What makes a better nanobody against endonuclease YncB

Target, endonuclease YncB (thermonuclease family) from the Rhizobium/Agrobacterium group: MDGQKIRIADIDTPEVGEPKCSSELALGNRATDRMLELINEGPFEIKAWPGRDADRYGRKLRVLIRDGPSLGDILVSEGLARTWSGRREPWC

Starting nanobody, numbered sequentially along the chain: EVQLVESGGGLVQAGGSLRLSCAASGSISGVEAIGWYRQAPGKQRVVVASIRRSGRIVYSNSVKGRFTISRDNAKNTVYLQMNSLKPEDTAVYYCWLMGEGFEFYWGQGTQVTVSS

Computed backbone of the complex, before any changes:
């Protein structure tokens, strides 16, 4: 109904805003490009993440689903993201 | 804290044109991507066009050649020019943006109805 703010909750991706190293920035840019390609390839659903509805900052926690698997799982299979482990882990 | 407000929707006959606008309450020059998606009743969301921070533009195949996305960073506004409209284009059109960390924002949408 109203506009919403969501965060993709099933994966961890490299930083592009404040990367710790150039390889993290490079991988993060690749992950961003790939997610946009996947989003543009066809329809998808936004589903609630099974863990919880929102984080402590009020961002809705969601996954993008296409025909069963998440778009996040595709990034993980391609080495562009990691499955969310419960915490952010370093990339370099 | 970015708010997005879509406008420009309406009723139009097949073959017609509409121009949608998306006004952002804050700067859009630094976002990772910005674009449009649509959702028809009972259907999944379909992104129709996007502009990346690099300036690269991507269209879905269903609108390529008919729709043109553009942006005016000075006005914090994104546009979608829709030509050669078909009844299949009937949907609510949402402006969206993606911040760092795959954070997505979208507005309340604007209805586009294309009659045969």
């Amino acid at each position: 109904m109203d506009g919403q703010k969501i965060r993709i909750a099933d994966i961890d991706t490299p930083e592009v805003g404040e990367p710790k190293c150039s390889s993290e920035l490079a991988l993060g840019n690749r992950a961003t490009d790939r997610m946009l390609e996947l989003i543009n390839e066809g329809p998808f659903e936004i589903k609630a993440w099974p863990g919880r509805d929102a984080d402590r900052y009020g961002r809705k926690l969601r996954v993008l689903i296409r025909d069963g698997p998440s778009l996040g799982d595709i990034l993980v299979s391609e080495g562009l993201a990691r499955t969310w482990s419960g915490r952010r882990e370093p990339w370099c | 804290e970015v708010q997005l407000v879509e406008s420009g929707g309406g009723l139009v006959q097949a073959g017609g044109s509409l121009r949608l606008s998306c006004a952002a309450s804050g700067s859009i020059s630094g976002v990772e991507a910005i674009g449009w998606y649509r959702q028809a009743p009972g259907k999944q969301r379909v992104v129709v066009a996007s502009i990346r921070r690099s300036g690269r533009i991507v269209y879905s195949n269903s609108v390529k050649g008919r729709f043109t996305i553009s942006r005016d960073n000075a006005k914090n506004t994104v546009y979608l020019q829709m030509n050669s409209l078909k009844p299949e284009d009937t949907a609510v059109y949402y402006c969206w943006l993606m911040g760092e960390g795959f954070e997505f924002y979208w507005g309340q949408g604007t209805q586009v109805t294309v009659s045969s």

All structures and outcomes here were computed, not measured in experiments.

1. The first round put glutamate in place of the binder's Gly101, a CDR3 residue that only grazed target Arg7. The result was predicted to be on par with the starting design, which remained the running best. Glu101 formed salt bridges with target Arg7 and Arg59 but sat near target Glu15, so attraction and repulsion may have cancelled.

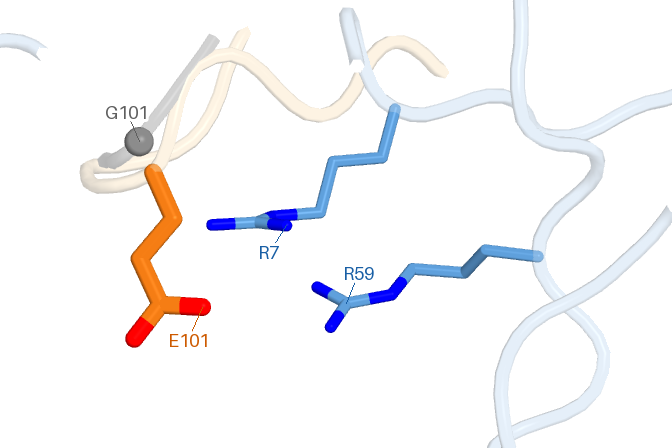
Glutamate in place of Gly101 beside target Arg7 and Arg59, with the old side chain gray, the new one orange and target residues blue. In every panel, a dashed line is a polar contact in that particular model; some don't hold up in repeat predictions, and the text doesn't count them.

2. Next came lysine in place of Tyr105, which lay against target Lys5 at the end of CDR3. Predicted binding was enhanced, and the mutation was kept. Lys105 touched the same residue, so its own contacts did not explain the gain, although elsewhere binder Trp96 reached target Ile39.

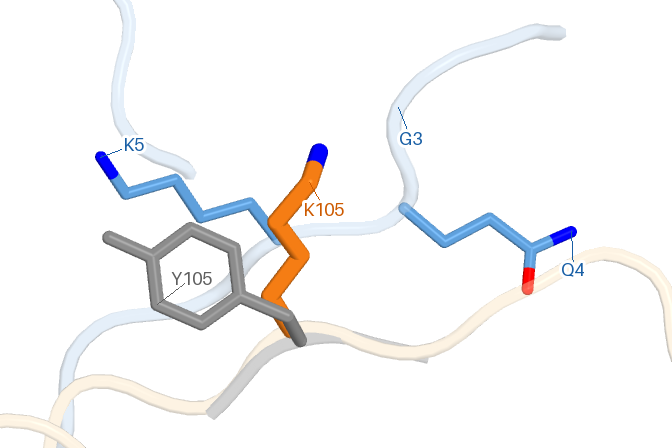
Lysine in place of Tyr105, with target Gly3, Gln4 and Lys5.

3. This round put glycine in place of Ser50 in CDR2, tryptophan in place of Phe102 and alanine in place of Glu103. Ser50 had hydrogen-bonded to target Asn40, Phe102 had filled a target pocket including Ile8, Met35 and Leu75, and Glu103 had paired with target Arg7 and Arg59. The swap left a weaker predicted binder and was dropped. The Asn40 bond and the salt bridges disappeared, and Trp102 occupied the pocket without the backbone hydrogen bond to Ile8. Any of these losses could have mattered.

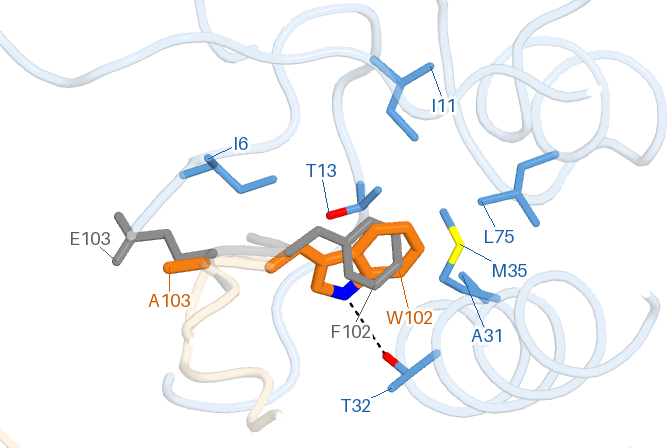
Tryptophan in place of Phe102 and alanine in place of Glu103, with target Ile6, Thr32, Met35 and Leu75.

4. Lysine went in place of Arg56 in CDR2, and arginine in place of Glu103. Both old residues had made salt bridges, Arg56 with target Asp33 and Glu37, and Glu103 with target Arg7 and Arg59. With this pair included, the nanobody was predicted to outbind the running best, and both were kept. Lys56 hardly reached Glu37, while Arg103 lay against the two target arginines despite their like charge. Arginines can stack, which may have helped.

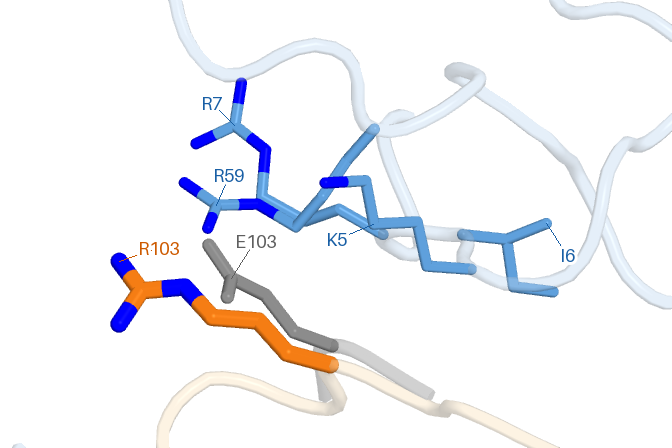
Arginine in place of Glu103, with target Lys5, Ile6, Arg7 and Arg59.

5. Glutamate returned in place of Arg103, beside target Arg7 and Arg59. This was predicted to be a poorer binder, so arginine stayed. The salt bridges came back, but binder Glu100 lost contact with target Val16, and binder Phe104 with target Ile39. This single mutation showed that arginine was preferred here, perhaps because it let its neighbors pack better.

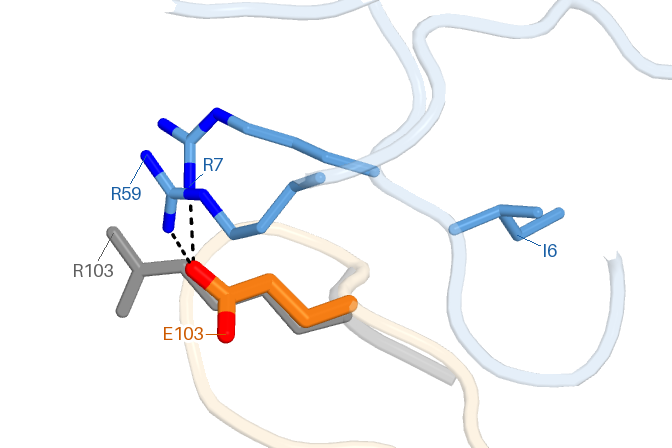
Glutamate in place of Arg103, with target Ile6, Arg7 and Arg59.

6. CDR3 received phenylalanine in place of Met98, glutamate in place of Gly101 and tyrosine in place of Phe102. The old residues had touched the target at Leu36, Arg7 (lightly) and the pocket, respectively. The mutant's predicted binding was diminished, and it was set aside. Phe98 spread across target Met35, Leu36 and Ile39. Tyr102 hydrogen-bonded to the target backbone but lost target Ile11 and Leu75, suggesting that a hydroxyl suited the pocket poorly.

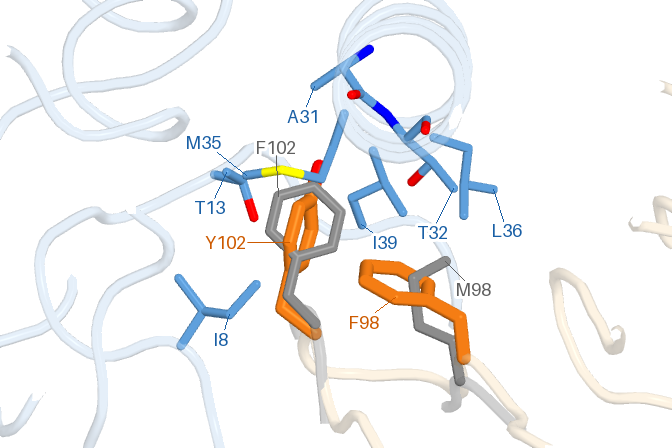
Tyrosine in place of Phe102 and phenylalanine in place of Met98, with target Ala31, Thr32, Met35, Leu36 and Ile39.

7. This round put methionine in place of Arg52 in CDR2, phenylalanine in place of Met98 and leucine in place of Phe104. Arg52 had bonded to target Asn29 and Asp33, Met98 had touched target Leu36, and Phe104 had contacted target Ile6, Ile8 and Ile39. Swapping them in gave a stronger predicted binder, and all three were carried forward. Met52 rested on Leu36, Phe98 covered target Met35, Leu36 and Ile39, and Leu104 retained Ile6 and Ile8. Broader hydrophobic coverage of the target helix plausibly helped, though no mutation was isolated.

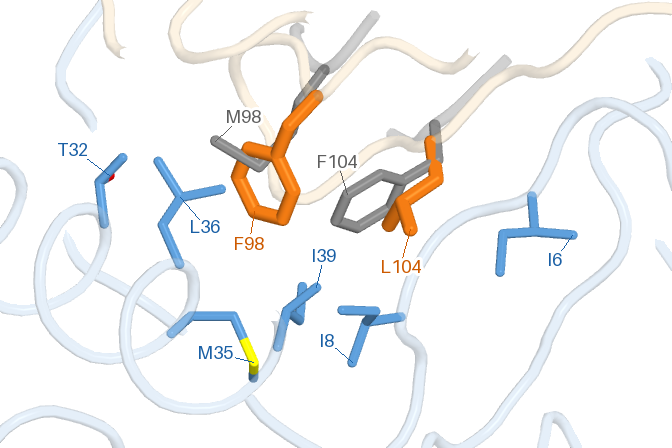
Leucine in place of Phe104 and phenylalanine in place of Met98, with target Ile6, Ile8, Met35, Leu36 and Ile39.

8. Tyrosine went in place of both Ala33 in CDR1 and Phe98, and asparagine in place of Leu104. The first two had touched the target helix at Leu36, and Leu104 the target strand at Ile6 and Ile8. With these included, the binder was expected to underperform the running best by far, and they were dropped. No reliable complex emerged, so a penalty for burying polar groups was only a guess.

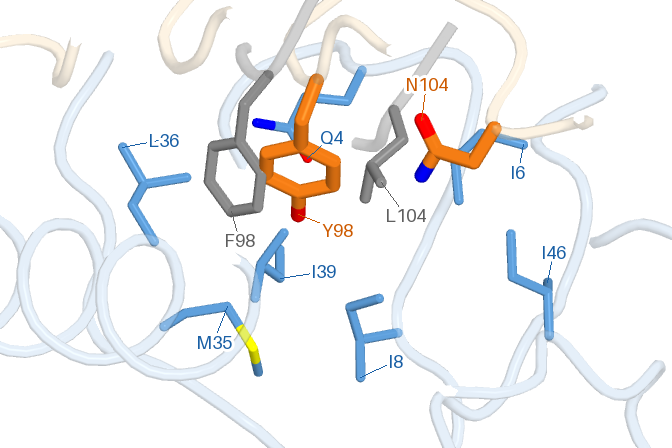
Tyrosine in place of Phe98 and asparagine in place of Leu104, with target Ile6, Ile8, Met35, Leu36 and Ile39.

9. Next were phenylalanine in place of Glu32 in CDR1, leucine in place of Ser50 and histidine in place of Arg103. These positions had contacted target Thr32, Asn40 and the arginine pair, respectively. The result was predicted to be a far poorer binder and was discarded. Phe32 reached target Val16 and His103 hydrogen-bonded to target Arg59. However, the Asn40 hydrogen bond vanished, as did the backbone bond between binder Arg45 and target Phe44, and these losses may have outweighed the gains.

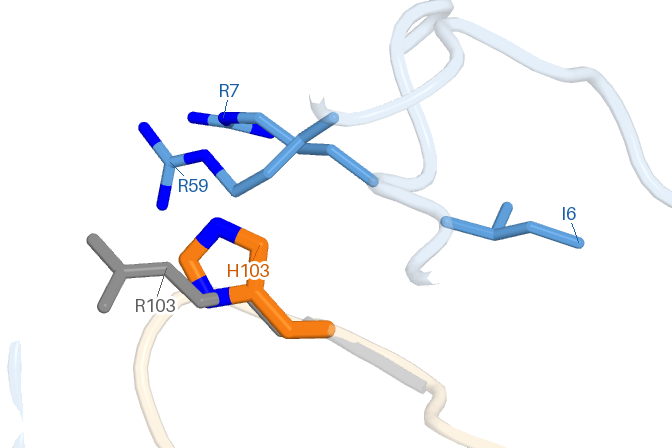
Histidine in place of Arg103, with target Ile6, Arg7 and Arg59.

10. Methionine went in place of Phe98, which covered the target helix, and leucine in place of both Glu100, beside target Val16, and the pocket-filling Phe102. Modelled binding was diminished, and none was kept. Leu100 still touched Val16, but Met98 reached only target Leu36, and Leu102 lost target Ile11, Ala31 and Leu75 along with its backbone bond. The two aromatic rings probably filled their sites better.

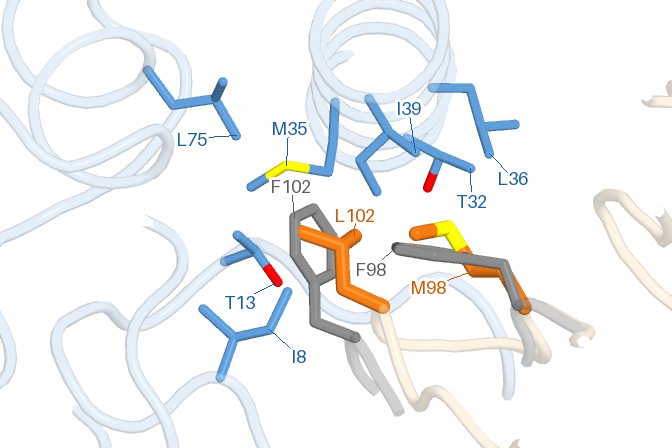
Leucine in place of Phe102 and methionine in place of Phe98, with target Ile8, Met35, Leu36, Ile39 and Leu75.

11. The same helix and pocket positions received proline in place of Phe98 and tryptophan in place of Phe102. This left a far weaker predicted binder, which was dropped. It could not be placed reliably on the target. Proline may have distorted CDR3, or tryptophan may have crowded the pocket.

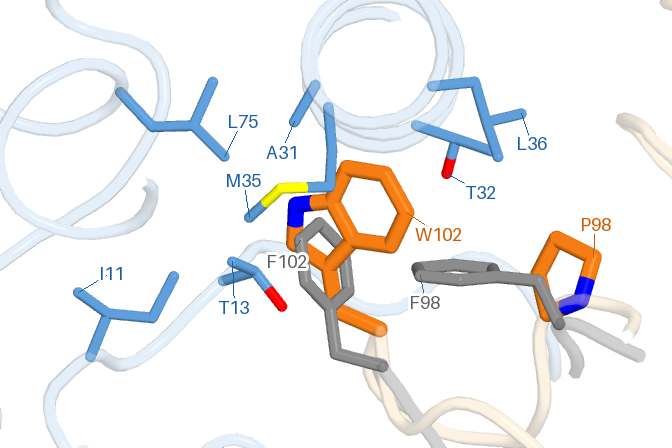
Tryptophan in place of Phe102 and proline in place of Phe98, with target Ile11, Thr32, Met35, Leu36 and Leu75.

12. Tyrosine went in place of Glu100, which touched target Val16, and asparagine in place of Leu104, which touched target Ile6 and Ile8. With both included, the binder was predicted to fall far behind the running best, so neither stayed. There was no trustworthy binding geometry, but a polar amide plausibly matched the two isoleucines poorly.

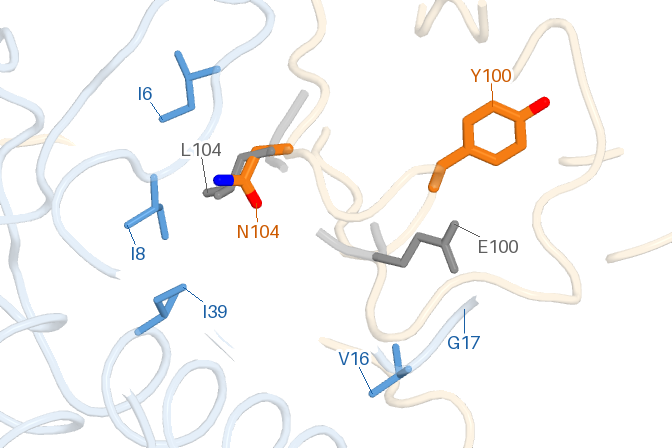
Asparagine in place of Leu104 and tyrosine in place of Glu100, overlaid on the earlier design's pose, with target Ile6, Ile8 and Val16.

13. This round put alanine in place of Ser50, the partner of target Asn40, and lysine in place of Leu104, against the target strand. The prediction was a much poorer binder, and the running best stood. Its placement was too uncertain to read contacts from, though removing a hydroxyl and burying a charge could both have been costly.

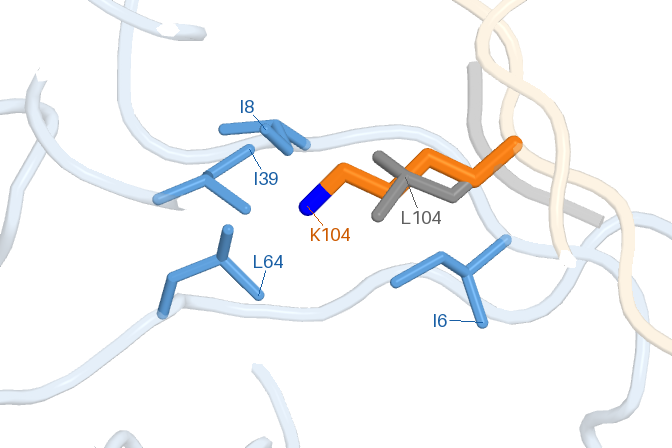
Lysine in place of Leu104, overlaid on the earlier design's pose, with target Ile6, Ile8, Ile39 and Leu64.

14. Isoleucine went in place of Phe98, which spanned target Met35, Leu36 and Ile39, and tyrosine in place of Arg103, beside target Arg7 and Arg59. Predicted binding was greatly diminished, and the pair was dropped. Ile98 retained only Leu36, while Tyr103 traded Arg7 for target Lys5. Thinner coverage of the helix may have contributed.

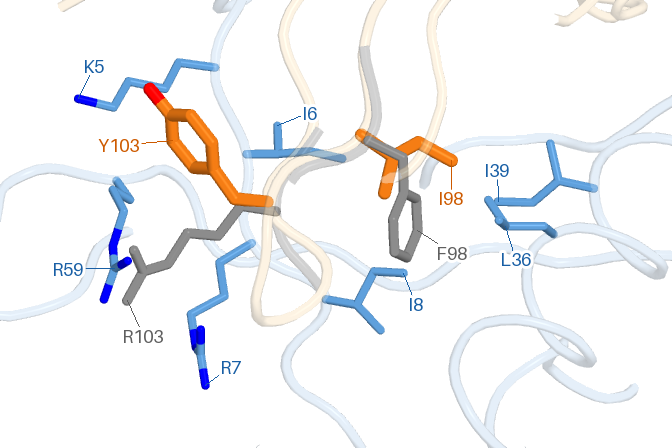
Tyrosine in place of Arg103 and isoleucine in place of Phe98, with target Lys5, Arg7, Leu36, Ile39 and Arg59.

15. Next came leucine in place of Phe102, aspartate in place of Arg103 and isoleucine in place of Leu104, a stretch that ran along target Ile6 to Ile8. The swap gave a far weaker predicted binder and was not kept. Asp103 formed salt bridges with target Arg7 and Arg59, but Leu102 touched only target Ile8 and Thr13, and Ile104 kept only its backbone bond. Charge pairing apparently could not replace the lost packing.

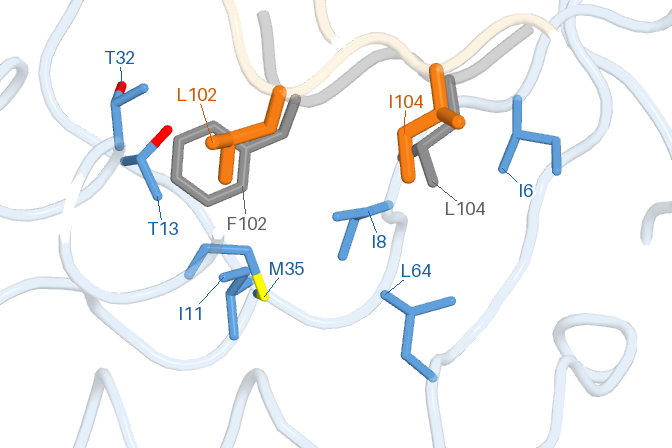
Leucine in place of Phe102 and isoleucine in place of Leu104, with target Ile6, Ile8, Ile11, Thr13 and Met35.

16. Arginine went in place of Leu104, against target Ile6 and Ile8, and serine in place of Lys105, which by then only brushed target Gln4 and Lys5. With these included, the binder was expected to trail the running best badly, and both were dropped. No dependable complex was found. A charge on the hydrophobic strand seemed the likelier cause.

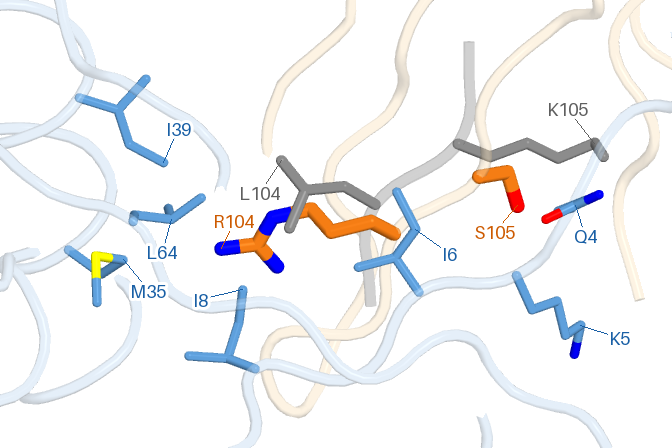
Arginine in place of Leu104 and serine in place of Lys105, with target Gln4, Lys5, Ile6 and Ile8.

17. This round put valine in place of Ala33, next to target Leu36, and glutamine in place of Phe102, in the pocket. The variant was predicted to be a far poorer binder and was set aside. Its position on the target was unresolved, but glutamine was probably a poor substitute for a ring among mostly nonpolar residues.

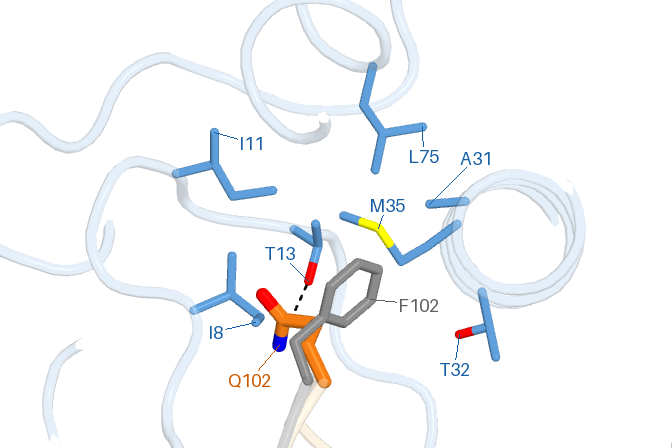
Glutamine in place of Phe102, with target Ile8, Ile11, Met35 and Leu75.

18. Arginine went in place of Gly101, which scarcely contacted target Arg7. Predicted binding was preserved, and glycine stayed. Arg101 formed a salt bridge with target Glu15. Since neither charge had helped at this position, such pairings may have been too exposed to add much.

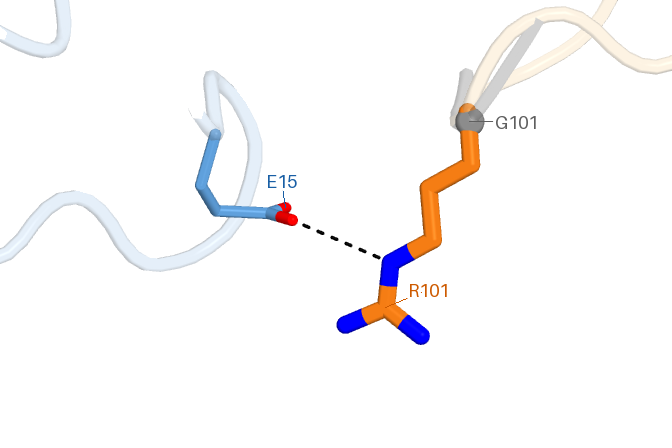
Arginine in place of Gly101, with target Glu15.

The overall best came from round 7 and was predicted to bind far better than the start. It carried Met52, Lys56, Phe98, Arg103, Leu104 and Lys105.

Final sequence: EVQLVESGGGLVQAGGSLRLSCAASGSISGVEAIGWYRQAPGKQRVVVASIMRSGKIVYSNSVKGRFTISRDNAKNTVYLQMNSLKPEDTAVYYCWLFGEGFRLKWGQGTQVTVSS

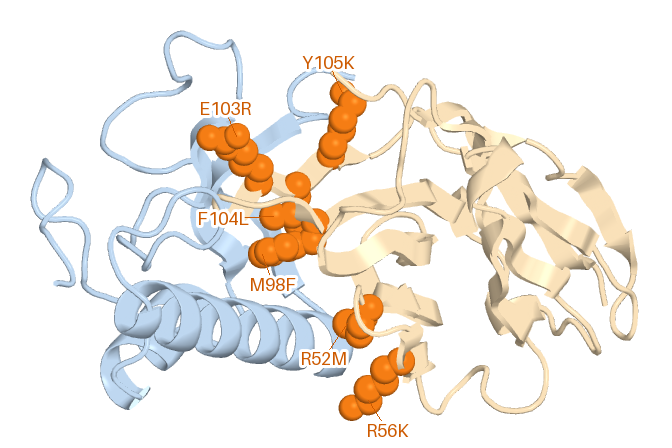
The final complex, with the target pale blue, the binder pale orange and side chains that differ from the start as orange spheres.

The predictions favored a binder whose backbone paired with the target's: binder Phe102, Leu104, Trp106 and Arg45 bonded to target Ile8, Ile6, Gln4 and Phe44, respectively. On that scaffold they favored phenylalanine at binder position 102 to fill the pocket, phenylalanine at 98 across target Met35, Leu36 and Ile39, and leucine at 104 against target Ile6 and Ile8. Every running best also kept binder Ser50, the hydrogen-bond partner of target Asn40. These preferences were inferred from combined mutations. Single mutations supported lysine over tyrosine at binder position 105 and arginine over glutamate at 103, while 101 tolerated either charge.

The predictions disfavored every variant that replaced binder Phe102, and strongly disfavored those with a polar or charged residue at 104. Adding salt bridges brought no predicted gain, so they appeared to be a poor trade for close hydrophobic packing on this target.